Side-chain preferences of a nanobody modelled against a GntR-type helix-turn-helix protein

The surface covered by the nanobody lies on an HTH gntR-type domain-containing protein. It comprises an extended, proline-rich segment near the N-terminus and two helical stretches in which charged side chains sit beside hydrophobic ones. All structures and binding changes described here come from computation, with nothing measured in the laboratory.

Target sequence: MSSAGQPGRSAMPIPMSSRQIADDLTARIRSSEYPPGSKLPSLRELADLYSVSVSTIQRALELTRDRGLTVGRAGAGVYVAEA

Starting nanobody sequence: QVQLQESGGGLVQAGGSLRLSCAASGHTSDIFIMGWFRQAPGKEREFVGAITISSGSTSYADSVKDRFTISRDNAKNTVYLEMNNLKPEDTAVYYCAAHVVYRSPGGGFEVQYYWGQGTQVTVSS

Predicted complex (target, then binder):
Amino acid sequence: MSSAGQPGRSAMPIPMSSRQIADDLTARIRSSEYPPGSKLPSLRELADLYSVSVSTIQRALELTRDRGLTVGRAGAGVYVAEA
Amino acid sequence: QVQLQESGGGLVQAGGSLRLSCAASGHTSDIFIMGWFRQAPGKEREFVGAITISSGSTSYADSVKDRFTISRDNAKNTVYLEMNNLKPEDTAVYYCAAHVVYRSPGGGFEVQYYWGQGTQVTVSS
């Protein structure tokens, strides 16, 4: 609360929705930050990256899958779709 | 390190408009989301709106939806808050905030949160 101007602190997250996360991942896939066929960071890594729960990431990845951008491989994780 | 500098606050009559700016400096290539919060006297800081830097996706608190617009200029590392149809209830100190992600050399991520010093917005009735 009284922490204005304090750099480097842990969590005071800017709220993000699953749709915002999906849009951000979409932009990163289209720019080839995550190239076709590559493995995305794990659910826990993505949750840490966006400072949200794993279930929020799961919902975001449902959106990227529905967009045709990602595919799950059982036991191996989530991958960027082949071009 | 990232530094955030707000500007553009002031006194405006109800129904008027203001545009706030938040300029980021330092290691700005790692900023992935910027947002605005506000705090009225005697109240808790509340979310106003945010924009993702890569995609430009925006979100807003219900109380400001349709009146406030967030935009970005990535070349200047600056985010704007355009406030229209201002109401006395919008009176507050407005703070810019950023999520910054640093990639560790050995893998993983470090997430850091930065805040500006705030800029006062006063809406007279």
């Amino acid at each position: 609360m009284s922490s204005a101007g304090q750099p480097g602190r842990s969590a005071m997250p800017i709220p993000m929705s699953s749709r915002q996360i999906a849009d951000d991942l979409t932009a990163r896939i289209r720019s080839s930050e995550y190239p076709p066929g590559s493995k995305l960071p794990s659910l826990r890594e993505l949750a840490d990256l966006y400072s949200v729960s794993v279930s929020t990431i799961q919902r975001a990845l449902e959106l990227t899958r529905d967009r045709g951008l990602t595919v799950g491989r059982a036991g191996a994780g989530v991958y960027v779709a082949e071009a | 390190q990232v530094q955030l500098q707000e500007s553009g606050g002031g006194l405006v009559q109800a129904g008027g408009s203001l545009r706030l700016s938040c300029a980021a400096s330092g290691h700005t290539s790692d900023i992935f989301i910027m947002g605005w919060f506000r705090q009225a006297p005697g109240k808790e800081r509340e979310f106003v709106g945010a924009i993702t830097i890569s995609s430009g996706s925006t979100s807003y608190a219900d109380s400001v939806k349709d009146r406030f617009t967030i935009s970005r200029d990535n070349a200047k590392n600056t985010v704007y808050l355009e406030m229209n149809n201002l109401k006395p209830e919008d009176t507050a100190v407005y703070y810019c905030a950023a999520h910054v992600v640093y990639r560790s050399p050995g893998g993983g991520f470090e997430v850091q949160y930065y805040w500006g010093q705030g800029t006062q917005v006063t809406v007279s009735s």

Residues are numbered sequentially along each chain, without an antibody numbering scheme. Every swap is made in the binder, and each design is compared with the parent sequence, meaning the best one up to that point.

Design 1. The swaps are Ile33→Thr, Thr58→Ile and Phe109→Leu. Ile33 of CDR1 rests on target Ile14 and Met16, Thr58 of CDR2 grazes target Gln20, and Phe109 of CDR3 lies against target Glu45 and Leu49. Predicted binding is likely worse than the parent's, and no reliable pose emerges. Shrinking two hydrophobic contacts may be responsible, but the three swaps cannot be separated.

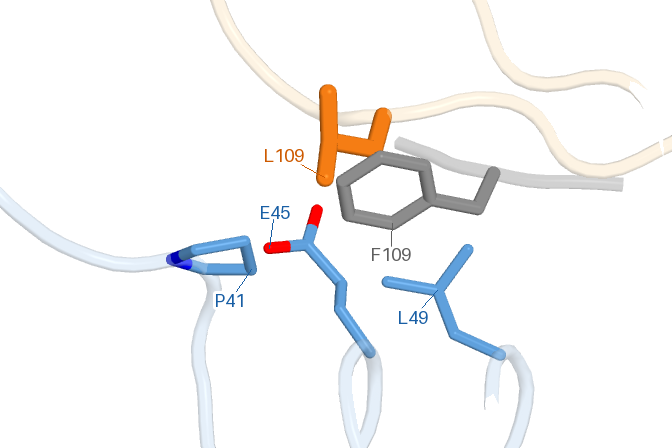
Phe109→Leu near target Glu45 and Leu49, with the old side chain gray, the new one orange and target residues blue, as in all close-ups. Throughout, dashed lines are the polar contacts of just the one model drawn; the text counts only contacts that most of the models share.

Design 2. Ser55→Gly removes a CDR2 side chain that touches target Asp23. The swap seems not to matter for predicted binding, and the parent stands. The glycine backbone and binder Thr52 form hydrogen bonds to target Asp24, and binder Ser57 forms one to the backbone of target Gln20, perhaps offsetting the lost contact.

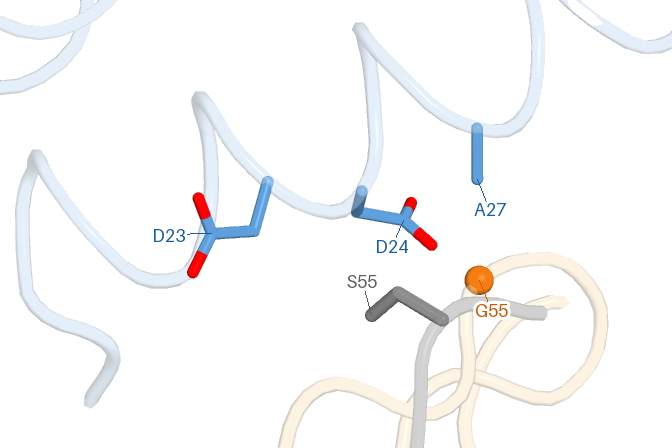
Ser55→Gly beside target Asp23, Asp24 and Ala27.

Design 3. Ser57→Arg, His99→Phe and Tyr113→Gln are combined. Ser57 skims target Gln20 and Asp23. In CDR3, His99 contacts target Pro13 and Ile14, while Tyr113 covers target Ser10, Ala11 and Pro13 and hydrogen-bonds to target Ser51. Modelled binding is greatly reduced, and the binder cannot be placed with confidence. Losing the tyrosine ring is one plausible cause among three.

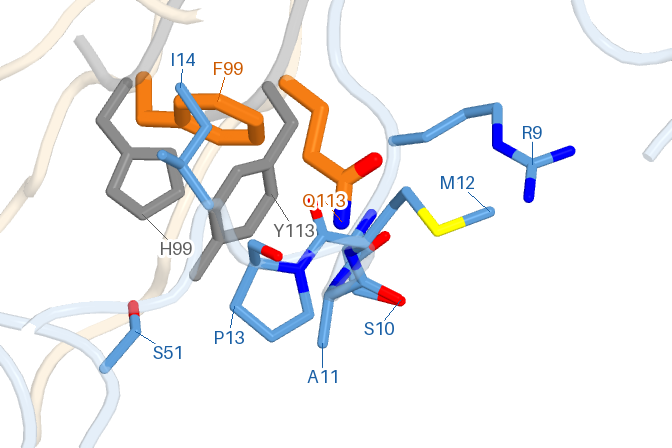
Tyr113→Gln and His99→Phe, overlaid on the earlier pose, with target Ser10 to Ile14 and Ser51.

Design 4. Ser54→Val, Ser55→Asp and Ser57→Thr alter CDR2. Ser54 lightly touches target Asp24, Ala27 and Arg28, Ser55 meets target Asp23, and Ser57 skims target Gln20 and Asp23. Predicted affinity is diminished, again without a dependable pose. A carboxylate beside two target aspartates could be repelled, although this swap is not tested alone.

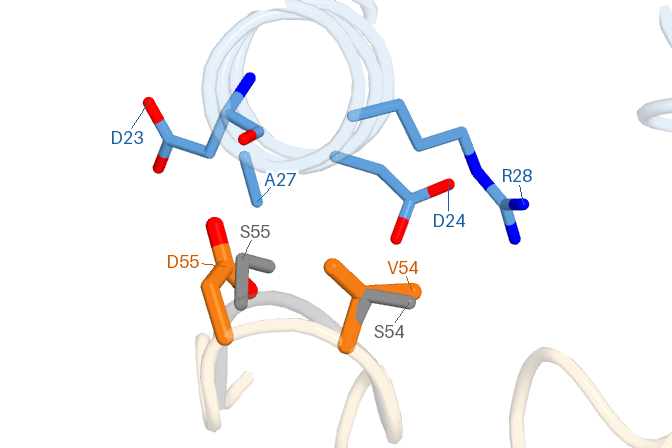
Ser55→Asp and Ser54→Val, overlaid on the earlier pose, with target Asp23, Asp24, Ala27 and Arg28.

Design 5. Phe32→Glu replaces a CDR1 ring that leans on target Tyr50. With this swap, the complex is expected to be less stable. Its geometry is uncertain, but a charged group is probably a poor substitute for nonpolar contact with the tyrosine.

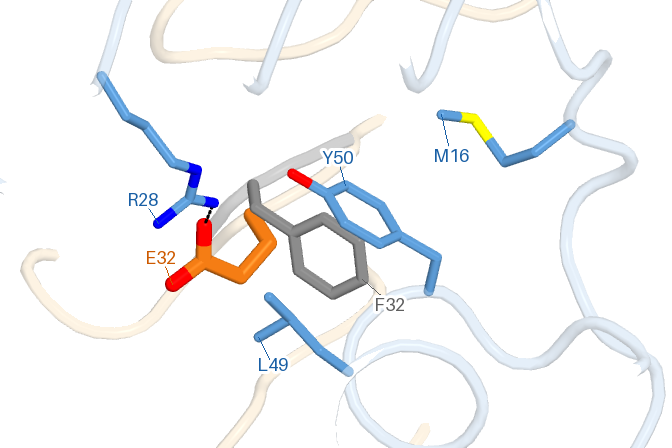
Phe32→Glu among target Met16, Arg28, Leu49 and Tyr50.

Design 6. Phe32→Leu exchanges the same ring on target Tyr50 for an aliphatic side chain. Given this swap, the binder is predicted to bind much better, and the design becomes the parent sequence. Leucine keeps the Tyr50 contact, and binder Phe109 gains one with target Asp48. The contacts change too little to explain so large a gain, though a compact hydrophobe may simply fit better.

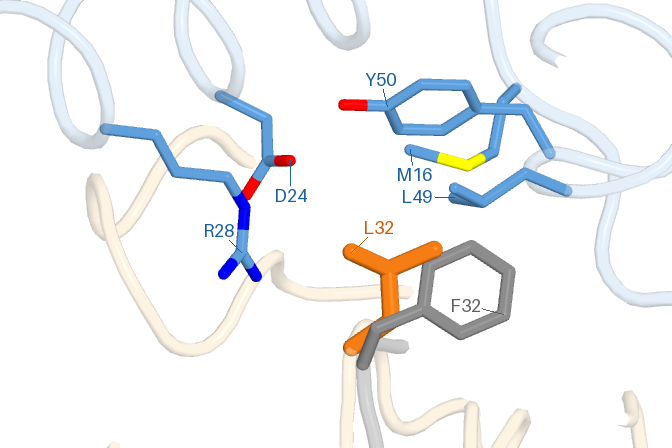
Phe32→Leu with target Met16, Arg28, Leu49 and Tyr50.

Design 7. Ala98→Pro alters a residue at the base of CDR3 that only brushes target Ile14. Computed binding is likely far worse than the parent's, and no pose is trustworthy. Proline lacks a backbone NH and restricts the chain, so it may distort the loop's anchorage.

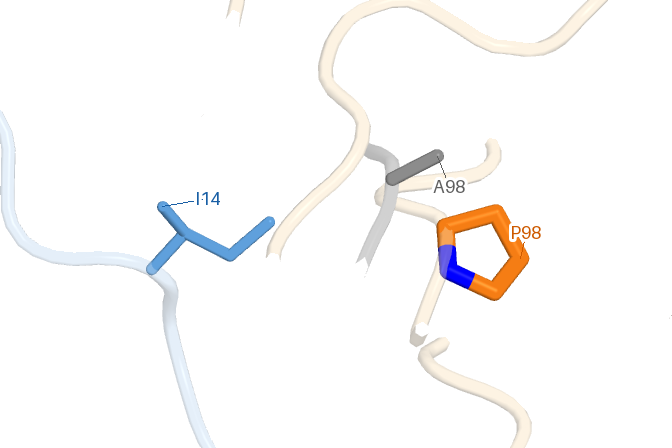
Ala98→Pro near target Ile14.

Design 8. The swaps are Ser54→Arg, Ser55→Ala and Thr58→Ala. In the current parent, Ser54 hydrogen-bonds to target Asp24, Ser55 touches target Asp23, and Thr58 grazes target Gln20. Together they seem to help predicted binding, and all three are carried forward. Arg54 forms salt bridges with target Asp24 and Glu33 and lies across target Ala27 and Arg28, despite the latter's like charge. The alanines retain the earlier contacts, and binder Ser57 gains hydrogen bonds with target Gln20 and Asp23. Broader coverage of the helix may underlie the gain, which cannot be assigned to one swap.

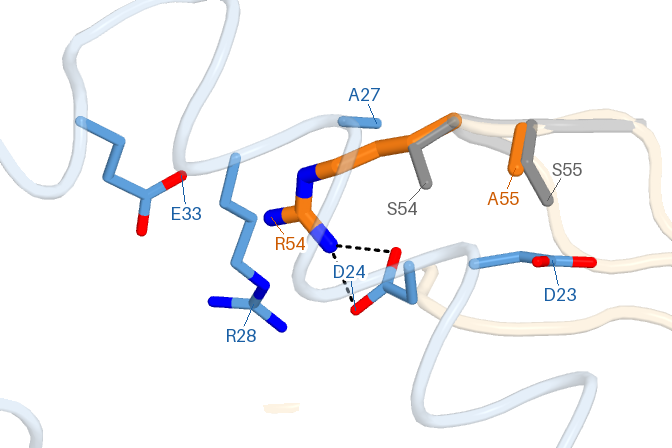
Ser54→Arg and Ser55→Ala with target Asp23, Asp24, Ala27, Arg28 and Glu33.

Design 9. Ile33→Tyr, Arg54→Ala and Tyr114→Asn come together. Ile33 rests on target Ile14 and Met16, Arg54 bridges to target Asp24 and Glu33, and Tyr114 of CDR3 touches target Gly5. Modelled binding is tentatively reduced. Tyr33 keeps both contacts and adds a hydrogen bond to the backbone of target Tyr50, but Ala54 reaches only target Arg28, and Asn114 has no lasting partner. The losses at these last two positions may outweigh the new bond.

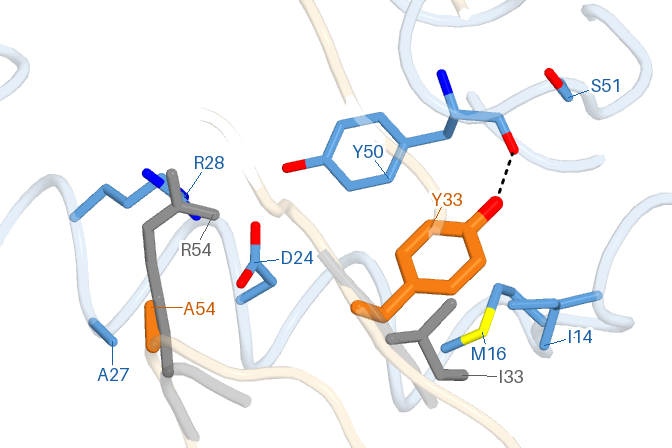
Ile33→Tyr and Arg54→Ala with target Ile14, Met16, Asp24, Arg28 and Tyr50.

Design 10. Phe109→Trp enlarges a ring lying on target Leu49. Predicted affinity is about the same, and phenylalanine stays. Tryptophan covers target Glu45 as well as Leu49, and binder Arg45 picks up target Met12. The site apparently accommodates a larger aromatic without rewarding it.

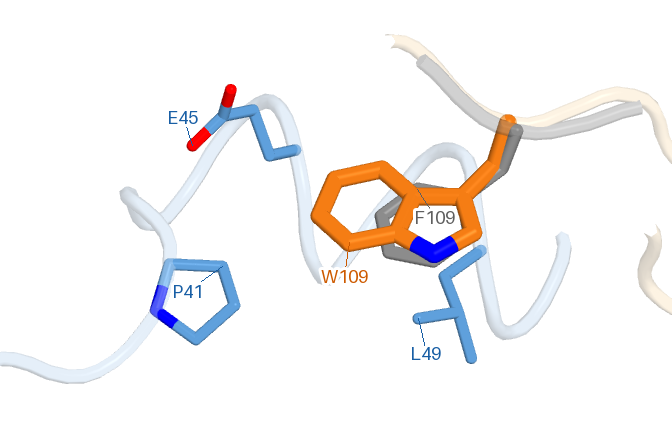
Phe109→Trp with target Pro41, Glu45 and Leu49.

Design 11. Arg54→Tyr replaces the side chain that pairs with target Asp24 and Glu33 and spans target Ala27 and Arg28. The complex is expected to be about as stable as before, so arginine remains. Tyrosine also covers Ala27 and Arg28, and it hydrogen-bonds to target Ser31. The salt bridges thus appear replaceable, and reach along the helix may matter more than charge.

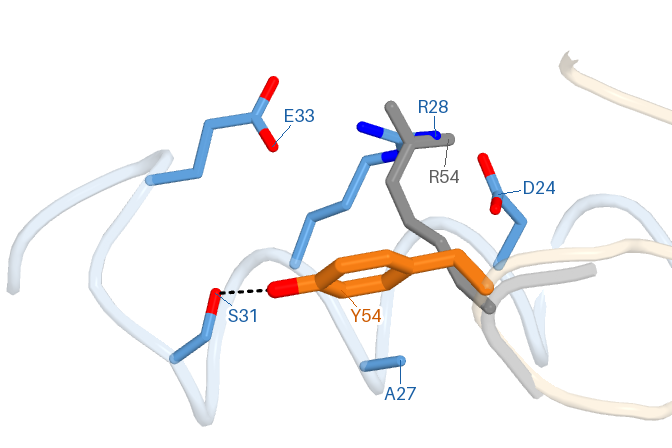
Arg54→Tyr with target Asp24, Ala27, Arg28, Ser31 and Glu33.

Design 12. Two reversions, Ala55→Ser and Ala58→Thr, accompany Tyr113→Asp. The alanines touch target Asp23 and, faintly, Gln20, while Tyr113 covers target Ala11 and Pro13 and hydrogen-bonds to target Ser51. This binder is predicted to bind worse. Positions 55 and 58 keep their contacts, whereas Asp113 makes no consistent one. Binder Ser57 also loses its bond to target Asp23, and binder Val111 leaves target Leu49. Removal of the ring is a likely contributor, though the reversions may share the cost.

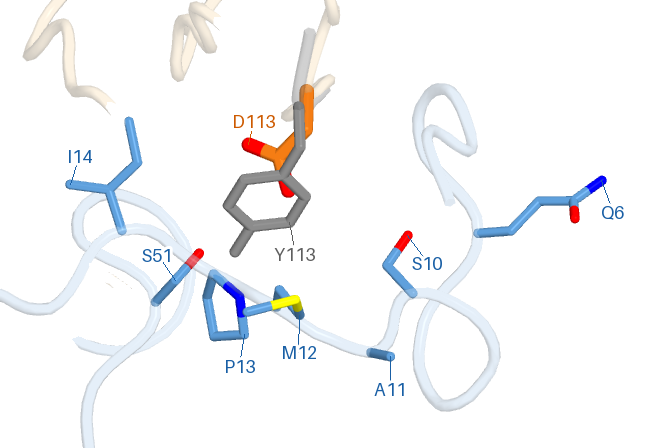
Tyr113→Asp with target Ser10 to Ile14 and Ser51.

Design 13. Leu32→Tyr returns an aromatic ring to the position facing target Tyr50. Computed binding is likely far worse than the parent's. The tyrosine contacts target Arg28, Leu49 and Tyr50 and hydrogen-bonds to target Glu33 and Tyr34, but the binder shifts, and its Ile33 leaves target Ile14 and Met16. Since leucine also outperforms phenylalanine, a ring here may be too bulky, and its added contacts seem to come at the expense of the hydrophobic fit.

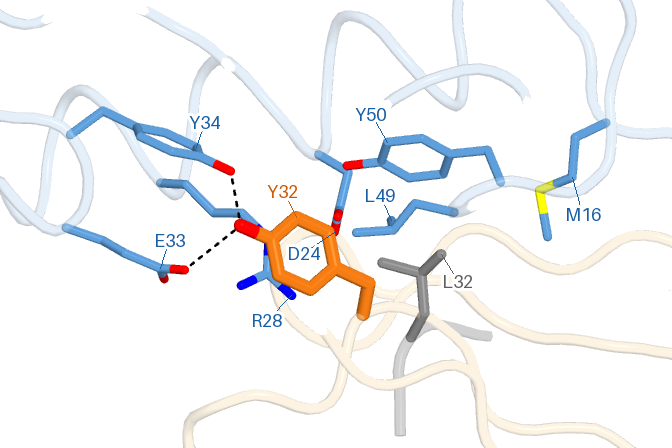
Leu32→Tyr with target Arg28, Glu33, Tyr34, Leu49 and Tyr50.

Design 14. Val111→Lys changes a CDR3 residue in contact with target Leu49. The swap seems to help predicted binding, and this design becomes the parent sequence. Lysine lies along target Asp48, forms a salt bridge with it, and hydrogen-bonds to its backbone and to target Ser51. These polar contacts probably outweigh what is lost, including the bridge from binder Arg54 to target Glu33 and the contacts of binder His99 with target Leu49 and Tyr50.

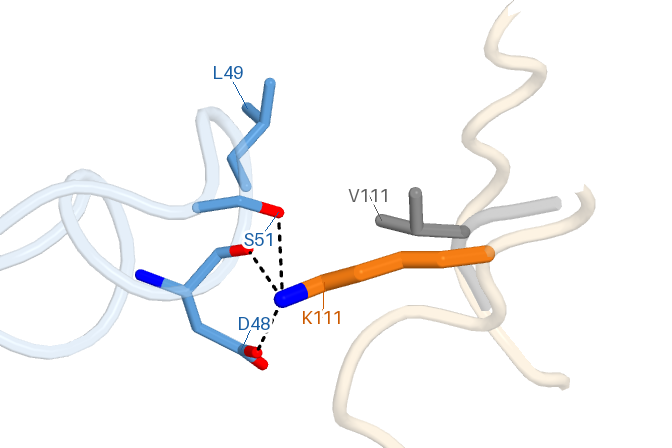
Val111→Lys with target Asp48, Leu49 and Ser51.

Design 15. Ala50→Arg lengthens a CDR2 residue that only just reaches target Ile14 and Gln20. Modelled binding is sharply reduced. Arginine hydrogen-bonds to Gln20 and the Ile14 backbone, but binder Phe47, Arg54 and Ser57 lose packing against target Pro15, Ala27 and Gln20, respectively. The long, charged side chain may wedge the surfaces apart.

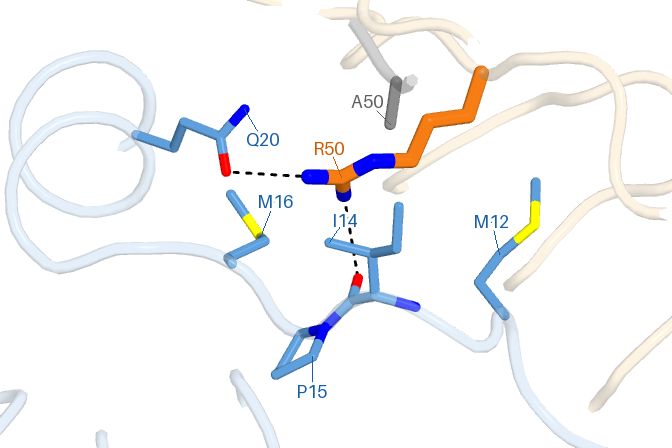
Ala50→Arg with target Ile14, Pro15, Met16 and Gln20.

Design 16. Ala98→Phe adds bulk at the CDR3 base, where alanine brushes target Ile14. Predicted affinity is diminished. The ring makes no better contact, and binder Arg54 loses packing against target Asp24 and Ala27. As with proline, disturbance of the nanobody's own structure is a possible cause.

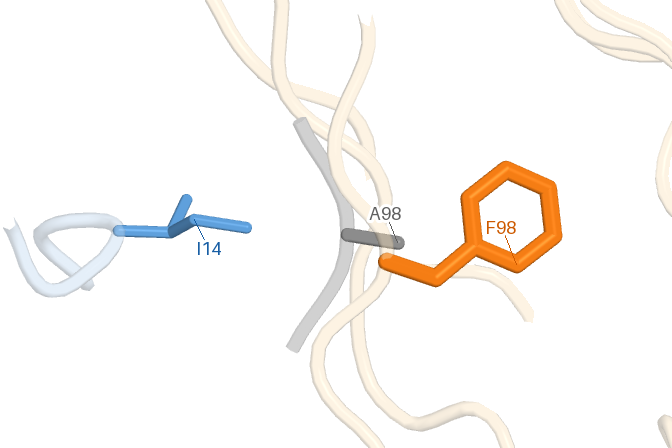
Ala98→Phe near target Ile14.

Design 17. Met34→Trp enlarges a CDR1 residue with only marginal contact to target Ile14. The complex is expected to be less stable. That contact stays marginal, while binder Arg54 loses packing against target Asp24. The contacts explain little, but this position usually faces the nanobody core, where tryptophan could displace the loops.

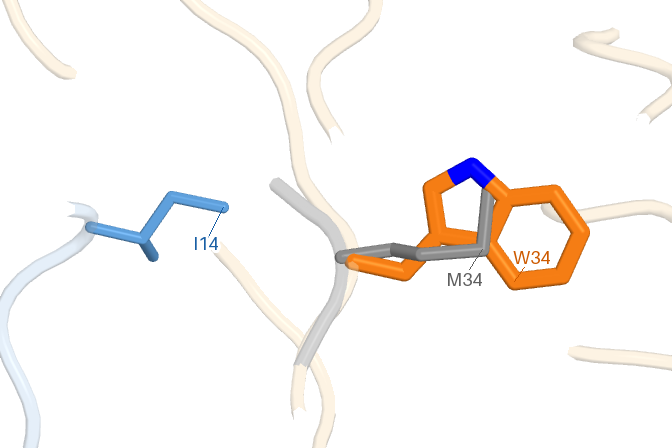
Met34→Trp near target Ile14.

The best sequence overall is design 14, which carries Phe32→Leu, Ser54→Arg, Ser55→Ala, Thr58→Ala and Val111→Lys. Its interface is modelled with confidence, and it is predicted to bind far better than the starting nanobody.

Final sequence: QVQLQESGGGLVQAGGSLRLSCAASGHTSDILIMGWFRQAPGKEREFVGAITIRAGSASYADSVKDRFTISRDNAKNTVYLEMNNLKPEDTAVYYCAAHVVYRSPGGGFEKQYYWGQGTQVTVSS

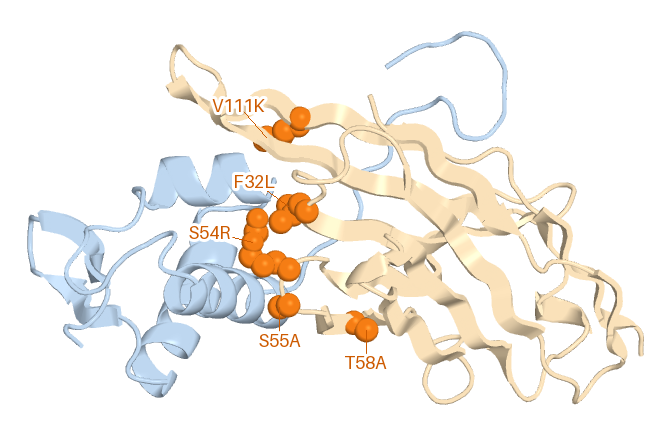
The final complex, with the target pale blue, the binder pale orange and side chains that differ from the start shown as orange spheres.

The predictions favor a hydrophobic center bordered by polar contacts. Binder Leu32 and Ile33 cover target Ile14, Met16 and Tyr50, with a compact aliphatic side chain preferred at 32. Framework residues Phe37, Phe47 and Trp115 cover target Met12, Ile14 and Pro15, while Val101 and an aromatic at 109 meet target Leu49. At the border, the models favor lysine at binder position 111 for target Asp48 and Ser51, and accept arginine or tyrosine at 54 across target Ala27 and Arg28. Small residues at binder positions 55, 57 and 59 suit target Gln20 and Asp23. Tyr113 appears worth keeping, although it is only ever swapped alongside other residues.

The predictions disfavor glutamate or an aromatic ring at binder position 32, arginine at 50, proline or phenylalanine at 98, tryptophan at 34 and, less certainly, aspartate at 55. New hydrogen bonds seem to offer little when the side chain making them disrupts the surrounding packing.